Biochemist: What surface does this antibody Fv cover on its target, the copper chaperone PCu(A)C from Luteimonas?

Target sequence: MRRLLLCSALSLGILPAFAADRWEVQATLRHDGAVFANPSLVVRNGAPAVVEVSGEAGFRLELTVTDAPDGAVRVATQLQSVHGDAAPVLVTMPGDTAEVRIGALGMDLVVTPAMDRG

Starting Fv: VH: QVQLVQSGAEVKKPGASVKVSCRASGYTFLRYAISWVRQAPGQGLEWMGWISPKNGKTDYSQKLQGRVTMTTDTSTNTVYMELRTLQSDDTAVYYCARTIIITLNGTISLEIDVWGQGTTVTVSS VL: DVVMTQSPLSLPVTLGQPASISCRSSQSVYILAYGNALNWFQQGPGQSPRRLIYKASNRSSGVPDRFSGSGSGTDFTLKISRVEAEDVGVYYCMQGKQLPATFGGGTKVEIK

A model of the two together, with the target as the first chain:
């Protein structure tokens, strides 16, 4: 079972962190503002997941998601593509869109707890 | 324009071997794999395997394991498929086909986009 | 191996009328990081196959918009909205999610 994130804070406390065993990471990859790929990966907390697609629009994306303070997650990435390479690290709240631009490359990430697939 | 041009028709006797060539043009050869697919007379399509020119990696269908070898020559953008110990049921049109490889955590999947014109191989006694 | 089942095996159609071809896989062909690894090909008489659809629903470049693909998981459909004479031939679906890649048995489309 994936734990649901508790996103409400009481006036006296901070948001409790829910540990997720697995995360779904939806990525949008851009070059000069134009989307060239929309990979989605399921990653185990702390373990890398890798997708590679060959061809003229090809890319290799490696992601590792770990816990970060205050209920956030840390996403370490390695991207190799025909449009260039980048290795951003993003910190975001689950469900929020994290965005980064590295020269002409852009990356949007949304991280949510993953549900088991039958 | 993307093209895969194959070598000409072959007639072989049982027990012989055949080597079919497939020359690629109009795209970056190392960015795609090549699959081989065959079609017996009046029948459907059978995937035989693929080869990546980038690293020489191959994967063959279990049915043909031990009888098929695929190779590349990156200086001429050419892929070869050799099928050994031919029998009459190897009579078919043999196609090369440009292949997109998807690797997800080591698991390999594929799609096919462009086909060669086909090479007829006839095995008869 | 993933078994691909097409129906019908033979599809006589009248020019200008729609056609629909079904393809069912014995297992899901969905790749989480990519989409459905499902291609549709057309093979005209005496010709090599030509890709019509990739990722179940995307038309290949140069393919007329009367062709459309739909479906997900295990059930897929190719539709031709208005059949033209050049559409004759045998249509194949193919899955590439799990090796060996496997093809449906084909649907022969002919003008009646």
């Amino acid at each position: 079972m994936r734990r649901l994130l508790l996103c409400s804070a009481l006036s006296l406390g901070i948001l409790p962190a829910f540990a997720a065993d697995r995360w779904e990471v939806q990525a949008t990859l851009r070059h000069d503002g134009a989307v060239f790929a929309n990979p989605s990966l399921v990653v185990r907390n702390g373990a890398p997941a890798v997708v590679e697609v060959s061809g003229e629009a090809g890319f290799r994306l490696e992601l590792t998601v770990t816990d970060a303070p205050d209920g956030a997650v840390r996403v370490a990435t390695q991207l190799q593509s025909v449009h260039g390479d980048a290795a951003p690290v993003l910190v975001t709240m689950p469900g929020d869109t994290a965005e980064v631009r590295i020269g002409a490359l852009g990356m949007d990430l949304v991280v949510t707890p993953a549900m088991d697939r039958g | 324009q993307v093209q895969l041009v194959q070598s000409g028709a072959e007639v072989k006797k049982p027990g012989a071997s055949v080597k079919v060539s497939c020359r690629a043009s109009g795209y970056t050869f190392l960015r795609y794999a090549i699959s081989w697919v065959r079609q017996a007379p009046g029948q459907g399509l059978e995937w035989m395997g693929w080869i990546s020119p980038k690293n020489g990696k191959t994967d063959y269908s279990q049915k043909l394991q031990g009888r098929v070898t695929m190779t590349t020559d990156t200086s001429t953008n050419t892929v070869y498929m050799e099928l050994r110990t031919l029998q009459s049921d190897d009579t078919a049109v043999y196609y090369c086909a440009r292949t997109i490889i998807i690797t997800l955590n080591g698991t390999i999947s594929l799609e096919i986009d462009v086909w060669g014109q086909g090479t007829t191989v006839t095995v008869s006694s | 191996d993933v078994v691909m089942t097409q129906s019908p095996l033979s599809l006589p159609v009248t020019l200008g009328q729609p056609a629909s071809i079904s393809c069912r896989s014995s297992q899901s062909v969905y790749i989480l990081a990519y989409g459905n690894a499902l291609n549709w090909f057309q093979q005209g008489p005496g010709q090599s196959p030509r890709r019509l659809i990739y990722k179940a629903s995307n038309r290949s470049s140069g393919v007329p918009d009367r062709f459309s693909g739909s479906g997900s998981g295990t059930d897929f459909t190719l539709k031709i909205s208005r059949v033209e004479a050049e559409d004759v031939g045998v249509y194949y679906c193919m899955q590439g999610k799990q090796l060996p890649a496997t093809f449906g048995g084909g649907t022969k489309v002919e003008i009646k």

Structural biologist: It covers a valine-rich patch of strands, at Ser40 to Val42 and Ala49 to Val53, and the adjoining loop of Ser54, Gly55 and Glu56. Every structure and binding outcome here is computed, not measured. Antibody residues carry VH or VL, the rest are the target's, and numbering is sequential along each chain.

Biochemist: What happens with VH p.Tyr27Phe + VH p.Ile101Leu + VH p.Asn105Phe?

Structural biologist: Predicted affinity falls sharply. In CDR-H3, VH Ile101 originally hydrogen-bonds to Ser54 through its backbone, while VH Asn105 rests on Ala49 and bonds to Val50. VH Tyr27, in CDR-H1, grazes Glu56. The variant cannot be placed reliably on the target, so the cause is unclear.

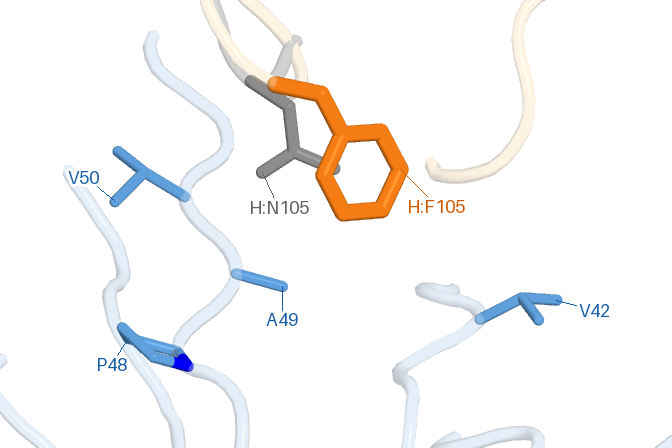
VH p.Asn105Phe near Ala49 and Val50, with the old side chain gray, the new one orange and target residues blue. Only one of the repeated predictions is pictured each time, with dashes for its possible hydrogen bonds; the text follows the consensus of the predictions, so the two can differ.

Biochemist: And VH p.Tyr32Lys + VH p.Lys54Arg + VL p.Tyr30Arg + VL p.Leu32Gln?

Structural biologist: This is expected to be a much weaker binder, with no dependable bound structure. It gives up the VH Tyr32 ring lying on Gly55 and Glu56, and VL Leu32, in CDR-L1, against Val42. Lost packing may matter, but no swap is isolated.

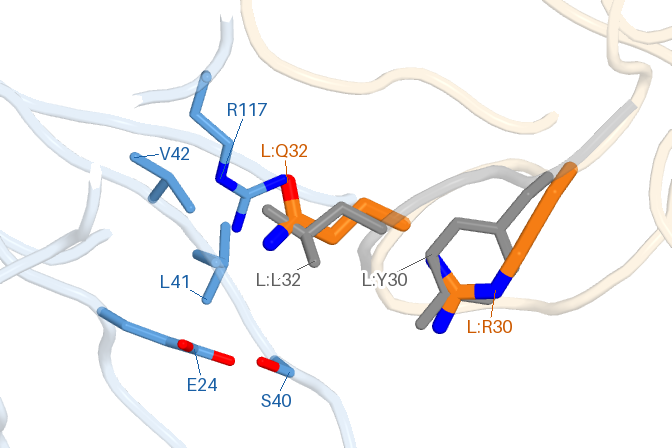
VL p.Leu32Gln + VL p.Tyr30Arg, with target Glu24, Ser40, Val42 and Arg117.

Biochemist: What about VH p.Ile108Pro alone?

Structural biologist: Predicted affinity rises, and this variant becomes the parent sequence, the basis for further swaps. Neither residue keeps contact with the target, so contacts don't explain the gain. Proline restricts the backbone and might steady CDR-H3.

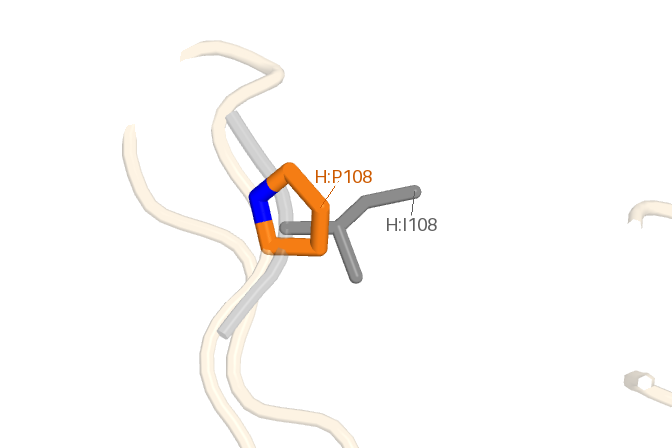
VH p.Ile108Pro, with no target residue near enough to draw.

Biochemist: How does VH p.Thr28Val fare?

Structural biologist: Predicted binding is essentially unchanged, so the parent sequence keeps threonine. Valine, similar in shape but lacking the hydroxyl, loses the side-chain hydrogen bond from CDR-H1 to Glu56 and keeps the backbone one. The hydroxyl seems dispensable.

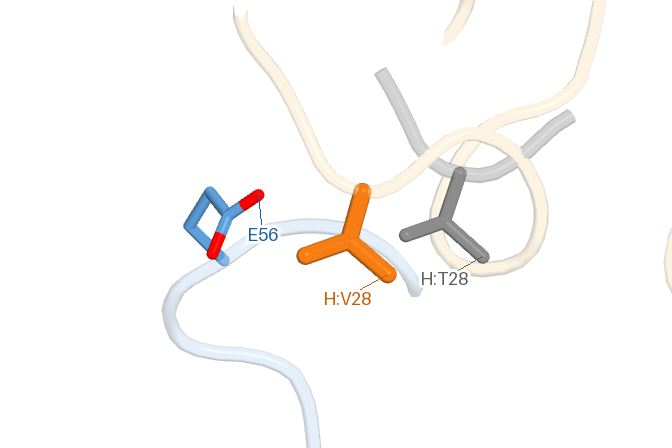
VH p.Thr28Val beside target Glu56.

Biochemist: And VH p.Thr103Lys + VL p.Leu32Ile + VL p.Asn58Glu?

Structural biologist: Predicted affinity is lower, and the set is dropped. VH Lys103 keeps the CDR-H3 backbone bond to Glu52 and adds packing there. VL Ile32 only brushes Ser40, whereas leucine in the parent sequence also brushes Glu24 and Val42. VL position 58 has no lasting contact either way. These small differences don't identify a cause.

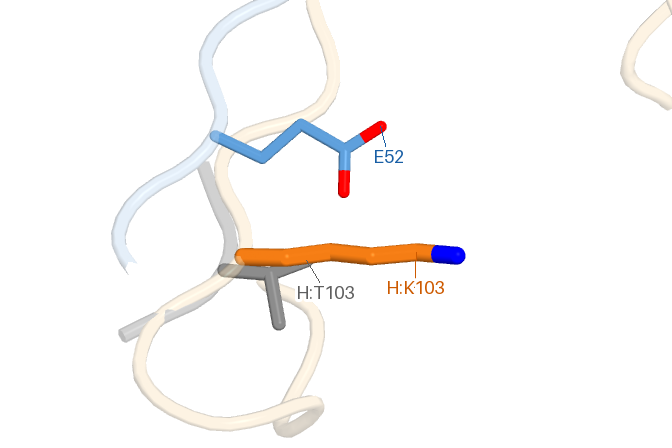
VH p.Thr103Lys beside target Glu52.

Biochemist: What does VH p.Tyr27Phe do by itself?

Structural biologist: Predicted affinity is about the same, and tyrosine stays. Either ring only grazes Glu56, which suggests that the first variant's trouble lies in its CDR-H3 swaps.

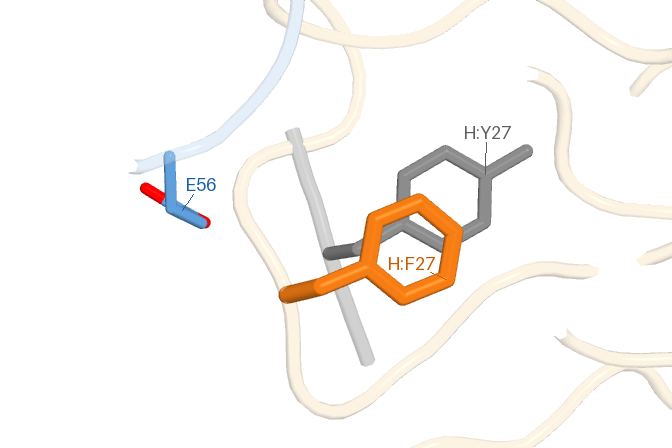
VH p.Tyr27Phe near target Glu56.

Biochemist: And VH p.Asn105Glu?

Structural biologist: Predicted binding is reduced. Glutamate still lies against Ala49 and hydrogen-bonds to the Val50 backbone, so no lost contact accounts for it. A short, neutral amide may suit this exposed backbone better than a longer, charged side chain.

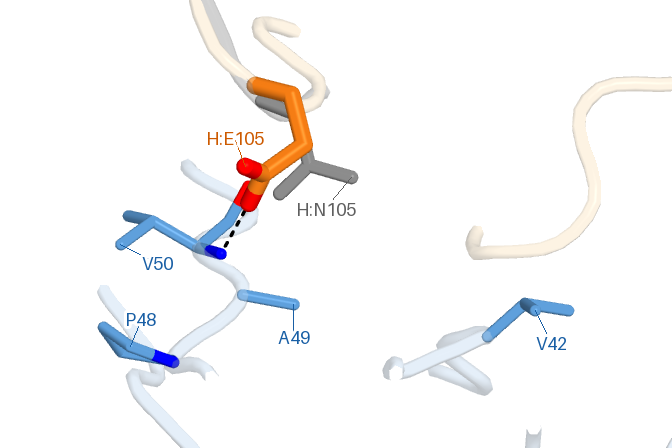
VH p.Asn105Glu among target Val42, Pro48, Ala49 and Val50.

Biochemist: What comes of VH p.Arg31Tyr + VH p.Tyr32Glu + VH p.Ile100Met + VL p.Leu32Trp?

Structural biologist: Predicted affinity falls steeply, and the bound arrangement is uncertain. Tyrosine cannot replace the salt bridge from VH Arg31 to Glu56, and VH Glu32 would put an acid where a ring meets that same glutamate. Repulsion is plausible, though the swaps at the lightly touching VH Ile100 and VL Leu32 may contribute.

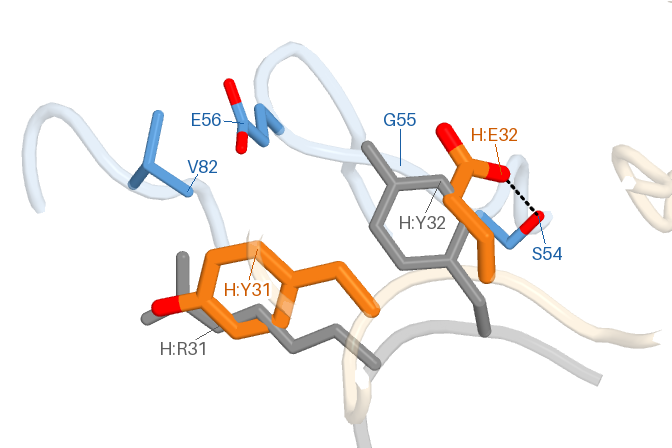
VH p.Arg31Tyr + VH p.Tyr32Glu around target Ser54, Gly55 and Glu56.

Biochemist: And VH p.Arg31Lys + VH p.Thr103Ser + VH p.Leu104Trp + VL p.Ala33Ser?

Structural biologist: That is expected to be a far weaker binder. VH Lys31 still lies on Gly55 and Glu56 but forms no salt bridge. VH Trp104, despite its bulk, only skims the strands, as leucine does. VH Ser103 keeps the bond to Glu52, and VL Ser33 the contacts with Ser40 and Val51. The blame cannot be assigned to one swap.

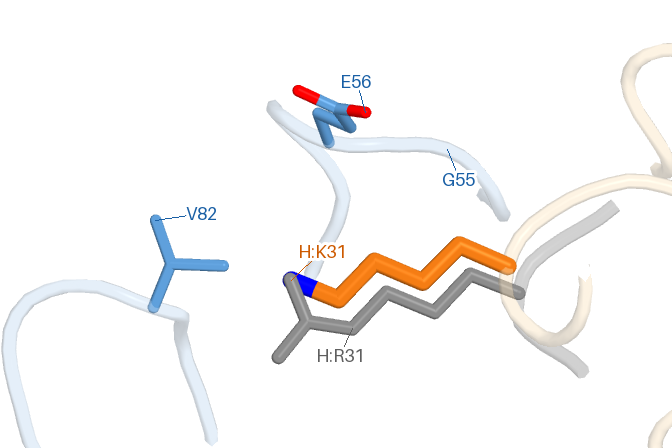
VH p.Arg31Lys with target Gly55, Glu56 and Val82.

Biochemist: How about VL p.Leu32Lys + VL p.Ala37Leu?

Structural biologist: Predicted binding is improved, and both enter the parent sequence. Where leucine merely grazes the surface, VL Lys32 lies against Glu24 and forms a salt bridge with it. That charge pairing is the likeliest reason, although VL Leu37, without steady target contact, could help indirectly.

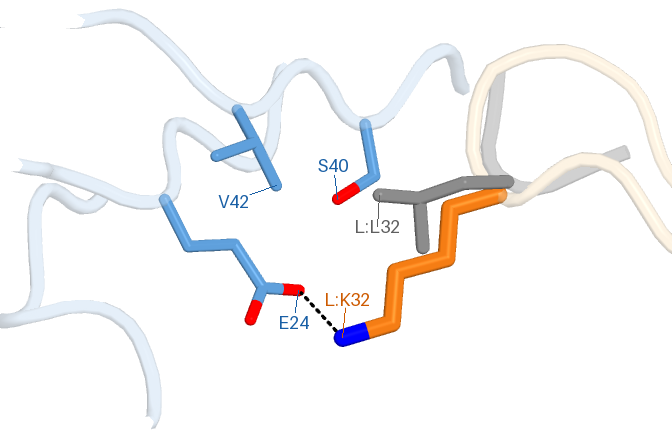
VL p.Leu32Lys with target Glu24, Ser40 and Val42.

Biochemist: And VH p.Lys57Glu + VH p.Thr103Lys + VH p.Leu104Tyr + VL p.Ile31Leu?

Structural biologist: Predicted affinity is higher, and all four are carried forward. VH Tyr104 replaces leucine's glancing contacts with packing against Leu41 and a hydrogen bond to the Val42 backbone. A ring tipped with a hydroxyl suits that mix of nonpolar side chain and polar backbone, and may explain the gain. VH Lys103 keeps the Glu52 backbone bond, and the other two positions make no stable contact.

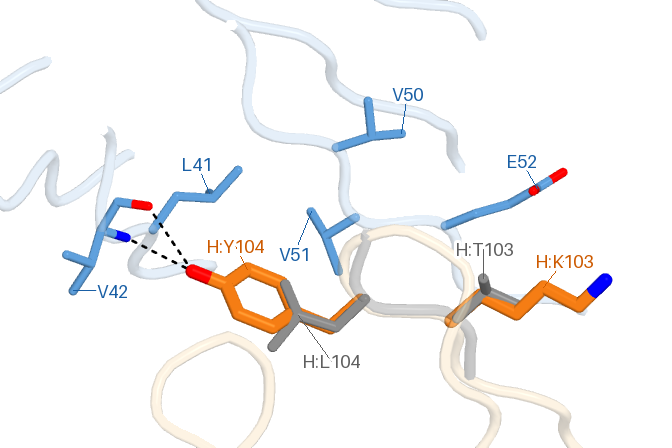
VH p.Leu104Tyr + VH p.Thr103Lys with target Leu41, Val42 and Glu52.

Biochemist: What of VH p.Thr28Arg + VH p.Lys103Trp + VH p.Asn105Leu + VL p.Lys32Thr?

Structural biologist: Predicted binding is greatly reduced. VL Thr32 loses the Glu24 salt bridge and a backbone bond to Ser40, and VH Leu105 has no amide to offer Val50. VH Arg28 trades a side-chain hydrogen bond to Glu56 for packing, and VH Arg31 loses its salt bridge. VH Trp103 still pairs with Glu52. The polar losses probably add up.

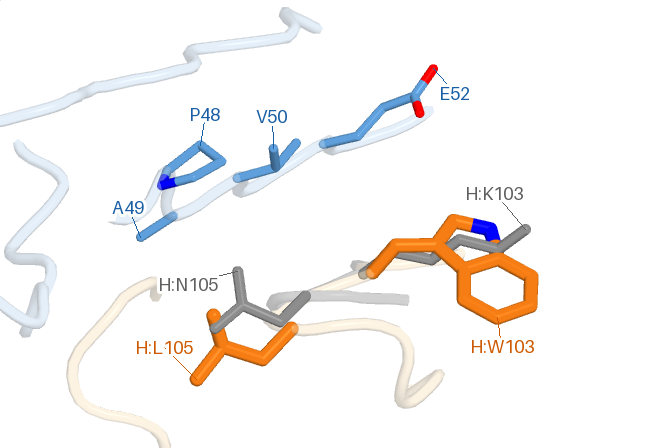
VH p.Asn105Leu + VH p.Lys103Trp along target Ala49, Val50 and Glu52.

Biochemist: And VH p.Tyr32Phe + VH p.Asn105Ser?

Structural biologist: Predicted affinity falls. VH Phe32 still covers Gly55 and Glu56 but lacks the hydroxyl that bonds to the Glu56 backbone. The shorter VH Ser105 loses the Ala49 packing and the side-chain bond to Val50, and the VH Thr28 side chain also lets go of Glu56. Either swap could be responsible.

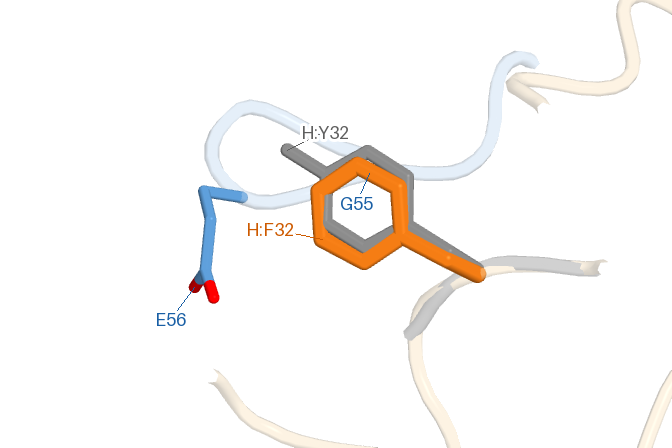
VH p.Tyr32Phe beside target Gly55 and Glu56.

Biochemist: What follows from VH p.Arg31Lys + VL p.Tyr30Leu + VL p.Ala56Gly?

Structural biologist: This is expected to be a stronger binder, and it becomes the parent sequence. VH Lys31 keeps the backbone bond to Gly55 and the packing on that loop, but gives up the Glu56 salt bridge. Neither VL position holds a target contact, so the gain is unexplained. It does suggest that losing this bridge is not enough to explain the earlier setback with VH Lys31.

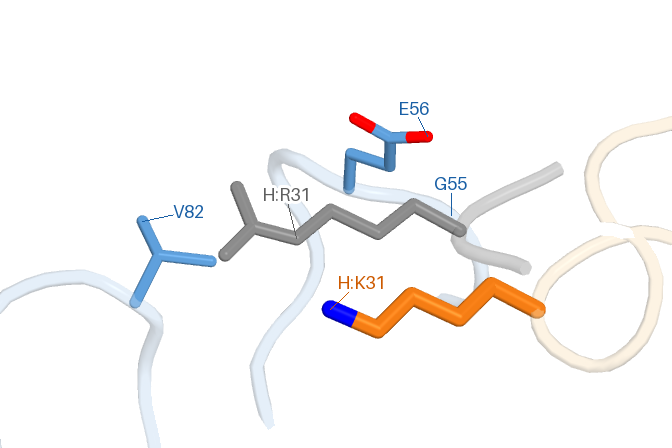
VH p.Arg31Lys near target Gly55, Glu56 and Val82.

Biochemist: And VH p.Thr28Pro + VH p.Asn105Leu + VL p.Tyr34Ile?

Structural biologist: Predicted affinity is much lower. VH Pro28, with neither a backbone NH nor a hydroxyl, touches Glu56 without hydrogen bonding. VH Leu105 again loses the side-chain bond to Val50. VL Ile34 keeps the contact with Val53 and adds Val51, but VL Ala33 comes off Val51 and VL Lys32 loses its Ser40 bond. New nonpolar contact apparently fails to compensate.

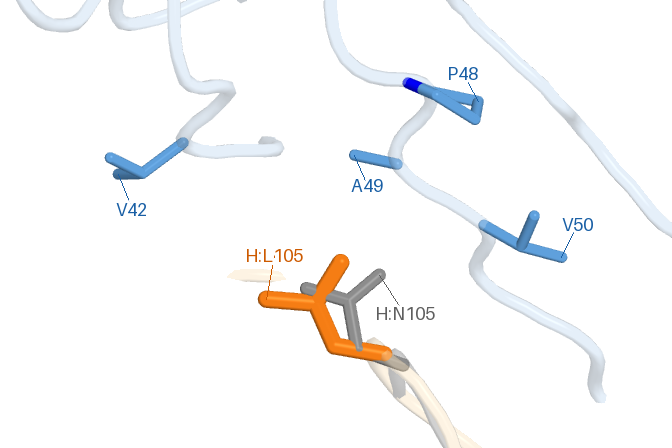
VH p.Asn105Leu among target Val42, Pro48, Ala49 and Val50.

Biochemist: How does VH p.Ile102Tyr do?

Structural biologist: Predicted affinity falls a long way. Both residues sit against Val53, but with tyrosine, VL Lys32 and VL Ala33 lose their backbone bonds to Ser40, and VL Ala33 leaves Val51. VH Tyr104 and VL Tyr34 now reach Val51, the latter also bonding to the Glu52 backbone. The larger ring seems to shift CDR-L1 off its strand.

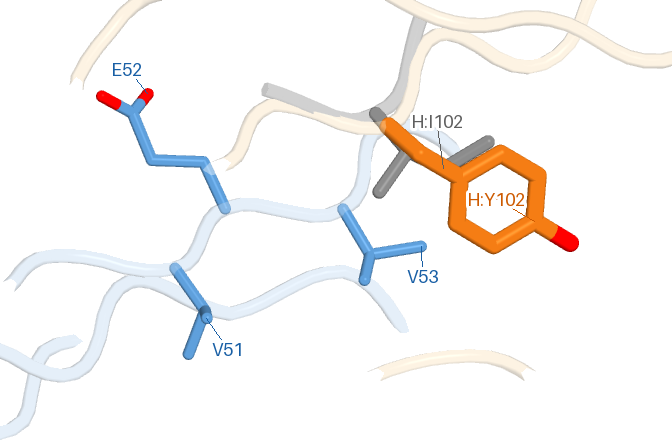
VH p.Ile102Tyr with target Val51, Glu52 and Val53.

Biochemist: And VH p.Tyr27Phe + VH p.Ile101Met + VH p.Lys103Arg?

Structural biologist: Predicted binding is roughly unchanged, so the parent sequence stands. VH Phe27 still grazes Glu56, while VH Met101 and VH Arg103 keep the bonds to Ser54 and Glu52, respectively. Those bonds use the antibody's backbone, which may explain the tolerance.

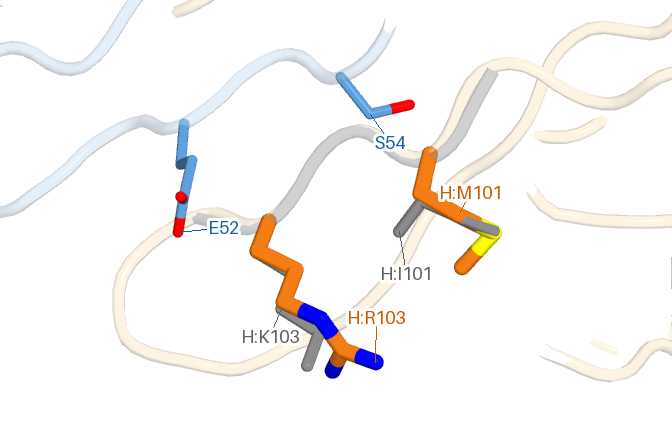
VH p.Ile101Met + VH p.Lys103Arg beside target Glu52 and Ser54.

Biochemist: Which design comes out best overall?

Structural biologist: The current parent sequence, which is expected to be a much stronger binder than the start. In VH it carries p.Arg31Lys + p.Lys57Glu + p.Thr103Lys + p.Leu104Tyr + p.Ile108Pro, and in VL p.Tyr30Leu + p.Ile31Leu + p.Leu32Lys + p.Ala37Leu + p.Ala56Gly. Its interface is modelled with confidence.

Final Fv: VH: QVQLVQSGAEVKKPGASVKVSCRASGYTFLKYAISWVRQAPGQGLEWMGWISPKNGETDYSQKLQGRVTMTTDTSTNTVYMELRTLQSDDTAVYYCARTIIIKYNGTPSLEIDVWGQGTTVTVSS VL: DVVMTQSPLSLPVTLGQPASISCRSSQSVLLKAYGNLLNWFQQGPGQSPRRLIYKGSNRSSGVPDRFSGSGSGTDFTLKISRVEAEDVGVYYCMQGKQLPATFGGGTKVEIK

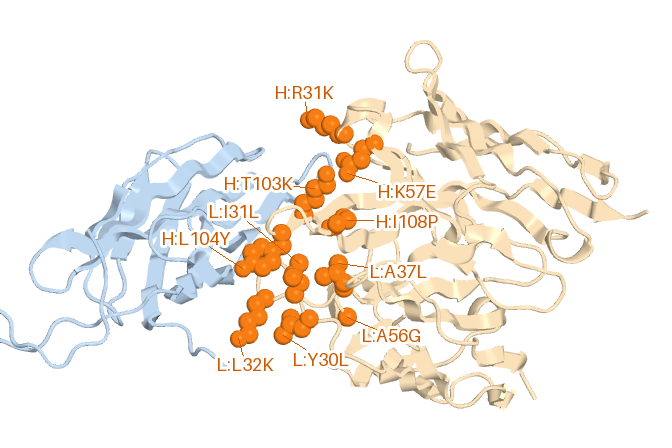
The final complex, with the target pale blue, the binder pale orange and side chains that differ from the start as orange spheres.

Biochemist: So what does this target want from a binder?

Structural biologist: The predictions favor backbone pairing as the foundation: VH positions 101, 103 and 105 with Ser54, Glu52 and Val50, and VL positions 32 and 33 with Ser40. Around it, they favor isoleucine at VH 102 against Val53, asparagine at VH 105 by Val50, and proline at VH 108, perhaps for loop shape.

From combined swaps, and so less certainly, they favor lysine at VL 32 facing Glu24, and tyrosines at VH 32 and VH 104 that both pack and bond to target backbone. VH 31 can be lysine, without a salt bridge, while VL Ala33 and VL Tyr34 cover Val51 and Val53.

They argue against tyrosine's bulk at VH 102 and glutamate at VH 105. More broadly, every variant that replaces VH Asn105 or VH Tyr32 has lower predicted affinity, so both are best left in place.